Researcher: How does a small protein grip a helical surface where a greasy patch is ringed by charged side chains? That is the problem on RuvA, a subunit of the Holliday junction branch migration complex from Bacillota.

The target is: MYYYLKGTIVEQGENYIVIDVGGIGYQVLVMHPQDFPLFELVLVYVAHIVREDEEYFVGFKDLQEKKVFNQLISVKGIGPRTALTALRGISIDEFIACIQNEDIKRLKKLEGIGPKAASQIILDLKGSLSDFGVISSKTTKKTMNKNQEEAMQGLKVLGFKVKEIEECFERINDDSLTTEEYIRTGLRMLRK

The starting binder, an 88-residue minibinder, is: GERRRKFRRILRLAQIIFLVLLDEAGPGIPADVRERAKRRFERTLKERIRRMLDAGDDDAESVERILRALVKEFREFIEDLRKSNENQ

Modelled complex:
Amino acid sequence: MYYYLKGTIVEQGENYIVIDVGGIGYQVLVMHPQDFPLFELVLVYVAHIVREDEEYFVGFKDLQEKKVFNQLISVKGIGPRTALTALRGISIDEFIACIQNEDIKRLKKLEGIGPKAASQIILDLKGSLSDFGVISSKTTKKTMNKNQEEAMQGLKVLGFKVKEIEECFERINDDSLTTEEYIRTGLRMLRK
Amino acid sequence: GERRRKFRRILRLAQIIFLVLLDEAGPGIPADVRERAKRRFERTLKERIRRMLDAGDDDAESVERILRALVKEFREFIEDLRKSNENQ
């Protein structure tokens, strides 16, 4: 499964980008093409969507967006294209807040989201709100594992700031890596 | 004691960082050269760490200070390996 693509943005379409990875141009549907500046080397997190008659990538600037997208498509009646369209109309933070506050009125205003879908989103995803809130508000406070702590020390020594490294580990969003894997991936993500 | 724990922590991270930096330089250095460099480096690394711990203050910043010095040496060493391997 593709987890991310790291490469140069060679095209920005209206609803997609093209990222050149080693001479291969991948078309990736995105919420906001302007998040991926043209001709810049970037890391794009992807969801690989495979259906019987179609296959495509949806891309994200960070793992929080990818996680919210994946949660949204788990809701009955909401597919990947609907979720992509809806999330274009709201920031990820505002979307999470709407679910926490059960703001059906705001969710109904999203393109492709009717009253039934808005209610189902809140029903299905409010049970997951502690996961969104805990990850975004509490992960940085207490929950770095030993390997992440060691890797943090290593990446600091390699010249990166604590805040950059924390954001990097949040984008990775995988607590099972070794110290070496965190350092290798961190260097790849943080190197300019 | 605490000095021994600092030594082990520095050693572990230094070994990881060296391997990562060496692999990052990767395609320009043959695998057998990388393995010999790794073994040579590991043989001398413990003594380097001991000298750096003996030379400096034993404080919370000593681990980071020593690792920074080691990383500088690693980059210089790896650059020398790359230059040697670009020879025809």
């Amino acid at each position: 499964m593709y987890y991310y693509l790291k490469g140069t943005i060679v095209e920005q379409g209206e609803n997609y980008i093209v990222i050149d990875v080693g001479g291969i141009g991948y078309q990736v549907l995105v919420m906001h093409p302007q998040d991926f500046p043209l001709f810049e080397l970037v890391l794009v997190y992807v969801a690989h969507i495979v259906r019987e008659d179609e296959e495509y990538f949806v891309g994200f600037k960070d793992l929080q967006e990818k996680k919210v997208f994946n949660q949204l498509i788990s809701v009955k009646g909401i597919g990947p294209r609907t979720a992509l369209t809806a999330l274009r109309g709201i920031s990820i933070d505002e979307f999470i807040a709407c679910i926490q506050n059960e703001d059906i009125k705001r969710l109904k205003k999203l393109e492709g989201i009717g009253p039934k879908a808005a209610s189902q989103i809140i029903l299905d995803l409010k049970g997951s709100l502690s996961d969104f809130g805990v990850i975004s508000s509490k992960t940085t406070k207490k929950t770095m594992n030993k390997n992440q702590e060691e890797a943090m020390q290593g990446l600091k020594v390699l010249g990166f700031k604590v805040k950059e490294i924390e954001e990097c580990f949040e984008r990775i969003n995988d607590d099972s890596l070794t110290t070496e894997e965190y350092i290798r991936t961190g260097l790849r993500m943080l190197r300019k | 004691g605490e000095r021994r724990r600092k030594f082990r922590r520095i050693l572990r991270l230094a070994q990881i960082i060296f391997l990562v930096l060496l692999d990052e330089a990767g395609p320009g250095i043959p695998a057998d050269v990388r393995e010999r460099a790794k073994r040579r480096f590991e043989r001398t690394l413990k003594e380097r760490i001991r000298r750096m711990l003996d030379a400096g203050d034993d404080d919370a910043e000593s681990v980071e200070r020593i690792l920074r010095a080691l990383v500088k040496e690693f980059r210089e060493f790896i650059e020398d390996l790359r230059k040697s391997n670009e020879n025809q």

Modeller: All structures and binding changes here are computed, not measured in the lab. The target offers hydrophobic V157, L158, I183 and L187, bordered by acidic E150 and E180 and basic R184, R188 and R191. The binder's first helix lays L13, I16, I17, V20 and L21 across this surface, while R12, D23 and E24 form salt bridges. Its third helix covers target V157.

Researcher: If E64D/L67V/V71Y were the only difference from the start, would predicted binding remain the same?

Modeller: No, it would fall sharply, with no reliable placement on the target. All three sit in the binder's third helix, where E64 pairs with target K156, and L67 and V71 rest against V157. Shrinking one hydrophobic residue while enlarging the other may spoil that fit, though no single swap can be blamed.

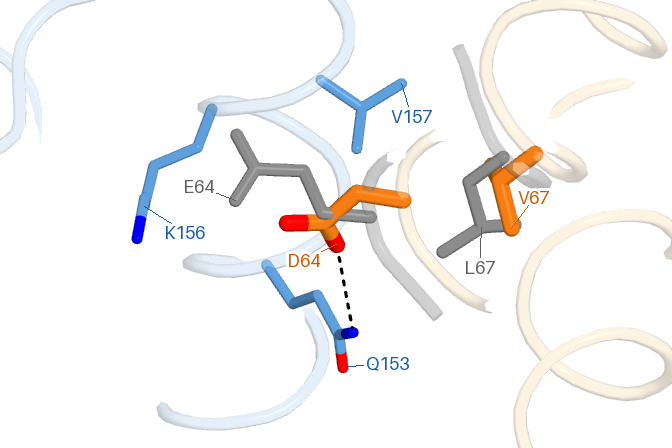
E64D and L67V beside target Q153, K156 and V157, with old side chains gray, new ones orange and target residues blue. In every panel, a dashed line is a polar contact in that particular model; the description keeps to bonds found in a majority of the models.

Researcher: How does V20T/R68L affect the modelled bound state?

Modeller: It is strongly destabilised, and the pose becomes uncertain. Binder V20 lies against target I183 and R184, and R68 against V157. Threonine matches valine's size but brings a hydroxyl, which may be costly to bury. Losing the long arginine could also matter.

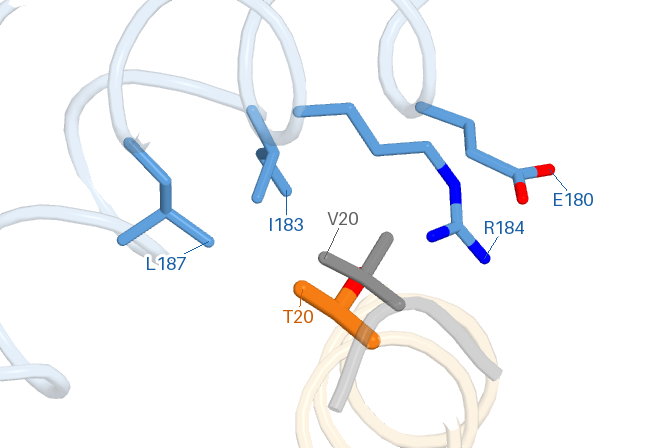
V20T near target E180, I183, R184 and L187.

Researcher: Is V20E/E24W a predicted gain or loss?

Modeller: Seemingly a large loss, without a dependable pose. It puts a charge beside hydrophobic target I183 and replaces binder E24, the partner of target R191, with a bulky ring. Either could be responsible.

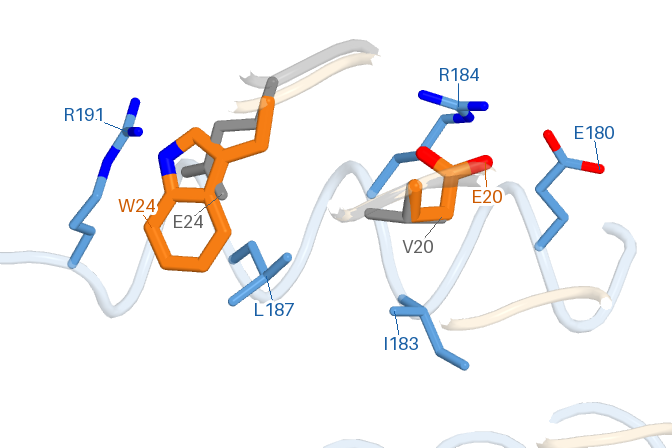
V20E and E24W laid onto the earlier pose, with target E180, I183, R184, L187 and R191.

Researcher: Compared with the start, does I17Q/V71K improve predicted binding?

Modeller: No, it declines steeply, and the binder has no convincing position. Binder I17 covers target L158, and V71 covers V157. Both become polar, which probably suits those greasy partners poorly.

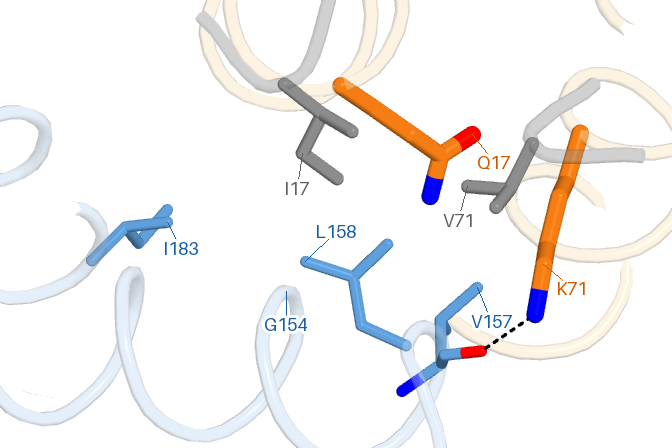
I17Q and V71K near target G154, V157, L158 and I183.

Researcher: What is the predicted outcome of I17L/A25D?

Modeller: An improvement, making this the best design so far. Binder I17 meets target L158, whereas leucine, branching further from the backbone, also reaches G154 and I183. A25 has no steady partner, but aspartate forms a salt bridge with target R191, and binder E24 switches from R191 to R188. Both wider packing and fuller charge pairing plausibly help, and both swaps carry forward.

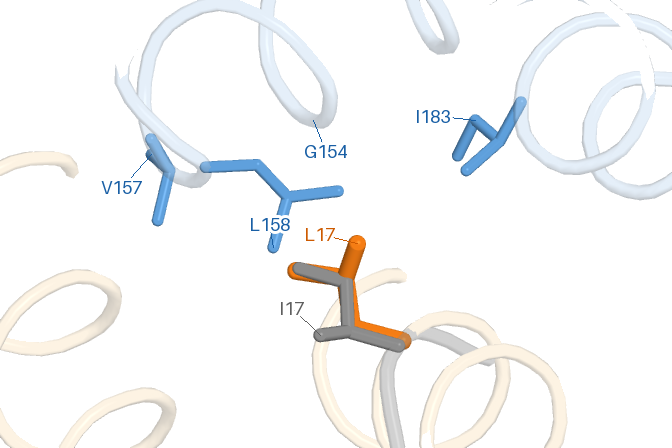
I17L with target G154, V157, L158 and I183, the old binder laid onto the new pose.

Researcher: What happens to modelled binding if we go with L17A/L19A?

Modeller: It gets much weaker, and no trustworthy pose remains. In the same helix, binder L19 only grazes target R184, while L17 spans G154, L158 and I183. Alanine cannot fill that space, so I suspect position 17.

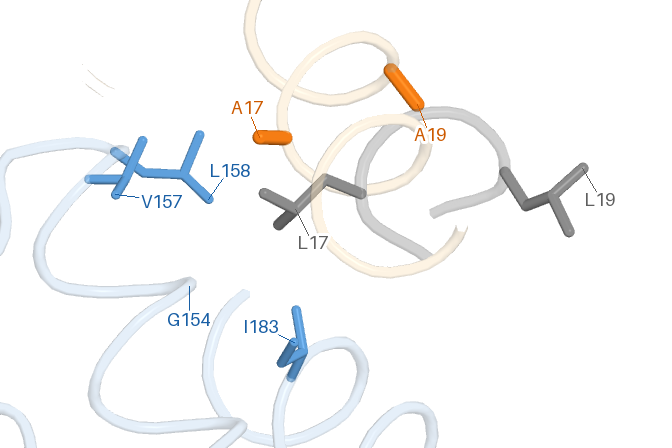
L17A and L19A, with target G154, V157, L158 and I183.

Researcher: If L13F/E64V were the only difference from the best design so far, would predicted binding hold?

Modeller: No, it would drop a long way, leaving the placement uncertain. Binder L13 sits against target Q153, where a rigid aromatic ring may not fit. E64 now only brushes K156 and V157, but valine also removes an acid near that lysine.

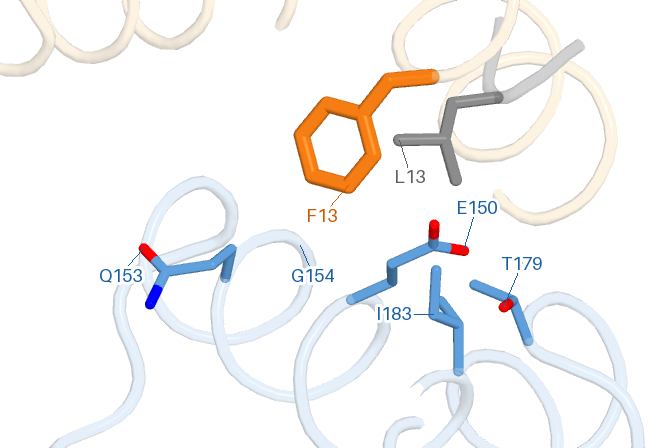
L13F among target E150, Q153, G154, T179 and I183.

Researcher: What is the impact of R5M/E64D on the predicted bound state?

Modeller: It is essentially unaltered, so neither swap is kept. Binder position 5 has no steady target contact either way. The shorter D64 gains a hydrogen bond to target Q153 and a salt bridge to K156, and binder R9 also bonds to Q153. Exposed polar contacts compete with water, which may be why they add so little.

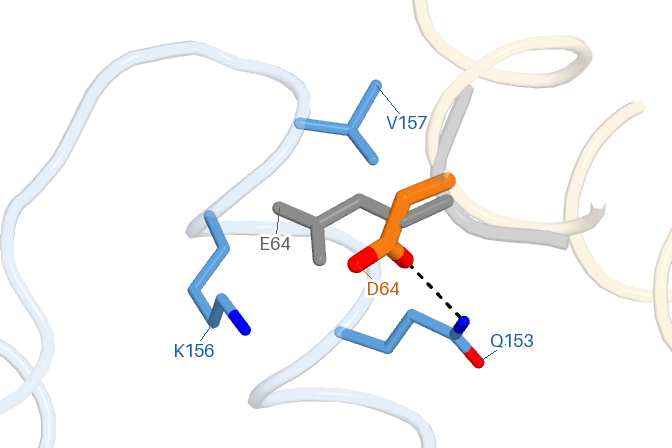
E64D with target Q153, K156 and V157, the old binder laid onto the new pose.

Researcher: Is L19A/V63E/E64D a gain or a loss in the predictions?

Modeller: Seemingly a gain, and all three join the best design so far. Binder V63 has no steady contact, whereas E63 and D64 both hydrogen-bond to target Q153, whose amide can donate to carboxylates. A19 skims R184 just as leucine does. E63 is a plausible contributor, but is not isolated. Tolerance of A19 and D64 here suggests that their companion swaps drove the earlier losses.

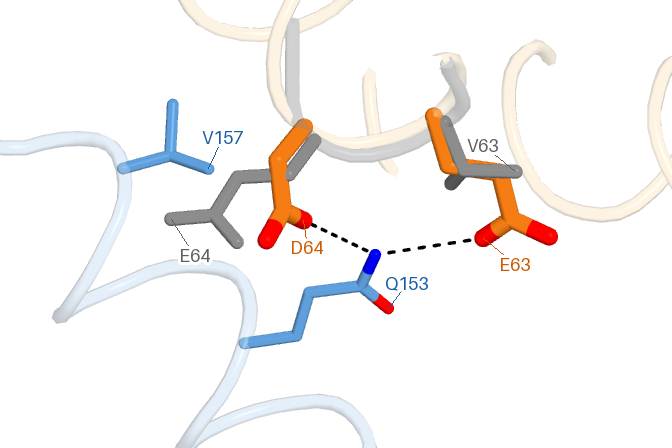
V63E and E64D with target Q153 and V157, the old binder laid onto the new pose.

Researcher: Against that design, does V20E/E24G/E63L have improved predicted binding?

Modeller: No, it declines greatly. Binder E20 forms a salt bridge with target R184, but gives up valine's contact with I183 and sits near the like charge of E180. G24 loses the bridges that E24 makes to R184 and R188, and glycine may loosen the helix. L63 cannot hydrogen-bond to Q153. Packing around binder R12, L13 and I16 shifts too, so the cause may be shared.

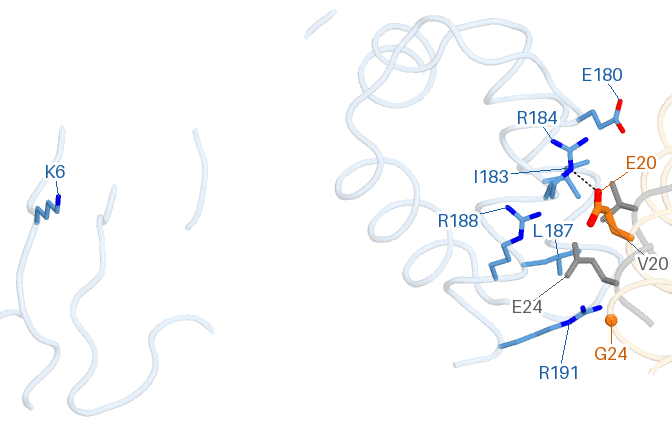
V20E and E24G with target residues including E180, I183, R184, L187, R188 and R191.

Researcher: What is the computed binding outcome of G26A/R75Y?

Modeller: An improvement, so both carry forward. Binder R75, in the third helix, hydrogen-bonds to the backbone of target L158 but lies close to positively charged R191. Tyrosine only lightly contacts those residues, so relief of repulsion may outweigh the lost bond. Loop position 26 makes no steady target contact before or after, though alanine might stiffen the loop.

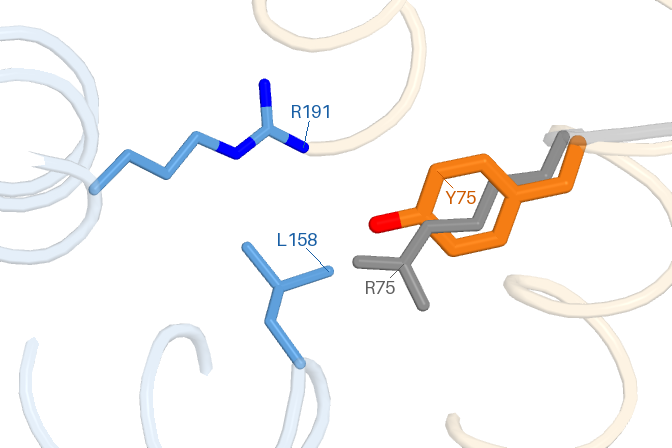
R75Y beside target L158 and R191.

Researcher: What happens to predicted binding with L11R/A31R?

Modeller: It is roughly unchanged, and the swaps are left behind. These positions, in the binder's first and second helices, have no steady target contact in either form. Elsewhere, binder D23 settles against target R184 while V71 loses contact with V157.

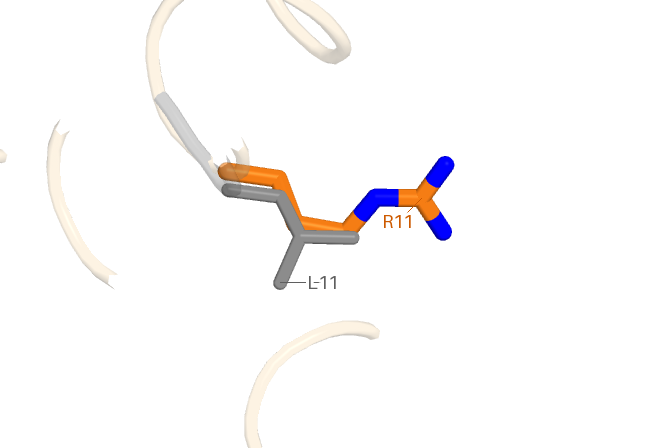
L11R, with no target residue close enough to be drawn.

Researcher: If R34K/K38R were the only difference, would modelled binding remain the same?

Modeller: Yes, about the same, and the best design so far stands. Both swaps preserve positive charge in the binder's second helix, and neither position engages the target steadily before or after.

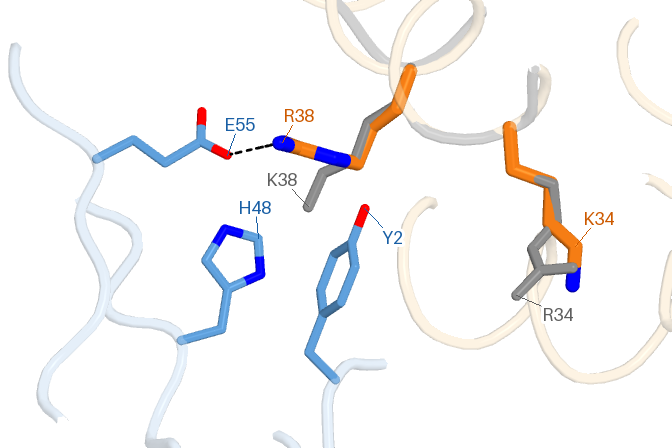
R34K and K38R with target Y2, H48 and E55, the old binder laid onto the new pose.

Researcher: How would you characterise the effect of I16S/V20W on the predicted bound state?

Modeller: It is severely destabilised, with no credible pose. Binder I16 lies against target T179 and E180, and V20, one turn along, against I183 and R184. Serine probably leaves a gap, while tryptophan may be too large for valine's space.

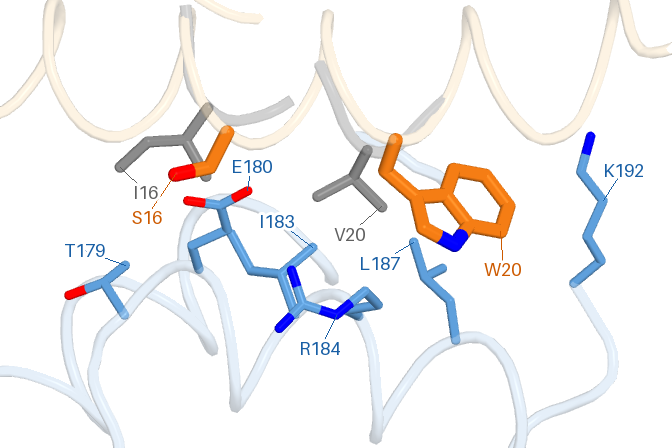
I16S and V20W near target T179, E180, I183, R184, L187 and K192.

Researcher: Is R12H/E24A a predicted gain or loss?

Modeller: Seemingly a wash, so it is not carried forward. Binder H12 replaces arginine's salt bridge to target E150 with a hydrogen bond. A24 gives up the bridges to R184 and R188 and only skims L187 and R191. Those bridges therefore seem dispensable here, perhaps because binder D23 and D25 remain nearby. That casts more suspicion on V20E in the variants that also changed position 24.

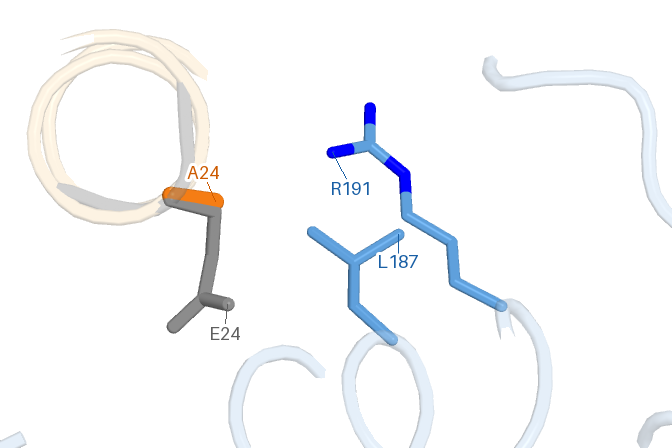
E24A with target L187 and R191, the old binder laid onto the new pose.

Researcher: Which design comes out best overall?

Modeller: The one carrying I17L/L19A/A25D/G26A/V63E/E64D/R75Y. It has a confidently modelled interface and is predicted to bind far better than the start.

Its sequence is: GERRRKFRRILRLAQILFAVLLDEDAPGIPADVRERAKRRFERTLKERIRRMLDAGDDDAESEDRILRALVKEFYEFIEDLRKSNENQ

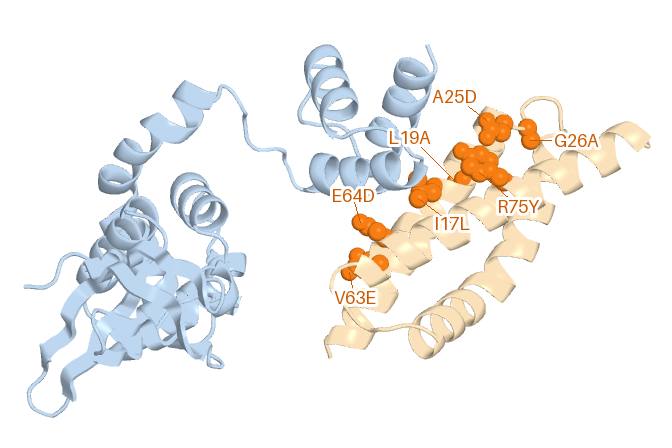
The whole final complex, with the target pale blue, the binder pale orange and side chains that differ from the start as orange spheres.

Researcher: So what does this target want from a binder?

Modeller: The predictions favor a snug aliphatic core. Binder L13, I16, L17, V20 and L21 cover the target from Q153, G154 and L158 across to I183, while L67, V71 and the long side chain of R68 cover V157. Around that core, they favor acids at binder positions 23 and 25 facing target R184 and R191, hydrogen-bond acceptors at 63 and 64 facing Q153, and a donor at 12 facing E150. Position 24 tolerates glutamate or alanine.

Avoid making the core polar, hollowing it out or crowding it with aromatic rings, especially at binder position 20, where every replacement tried belongs to a variant predicted to be far weaker. A positive charge near target R191 also looks unhelpful. Because the swaps come in groups, each of these preferences is an inference.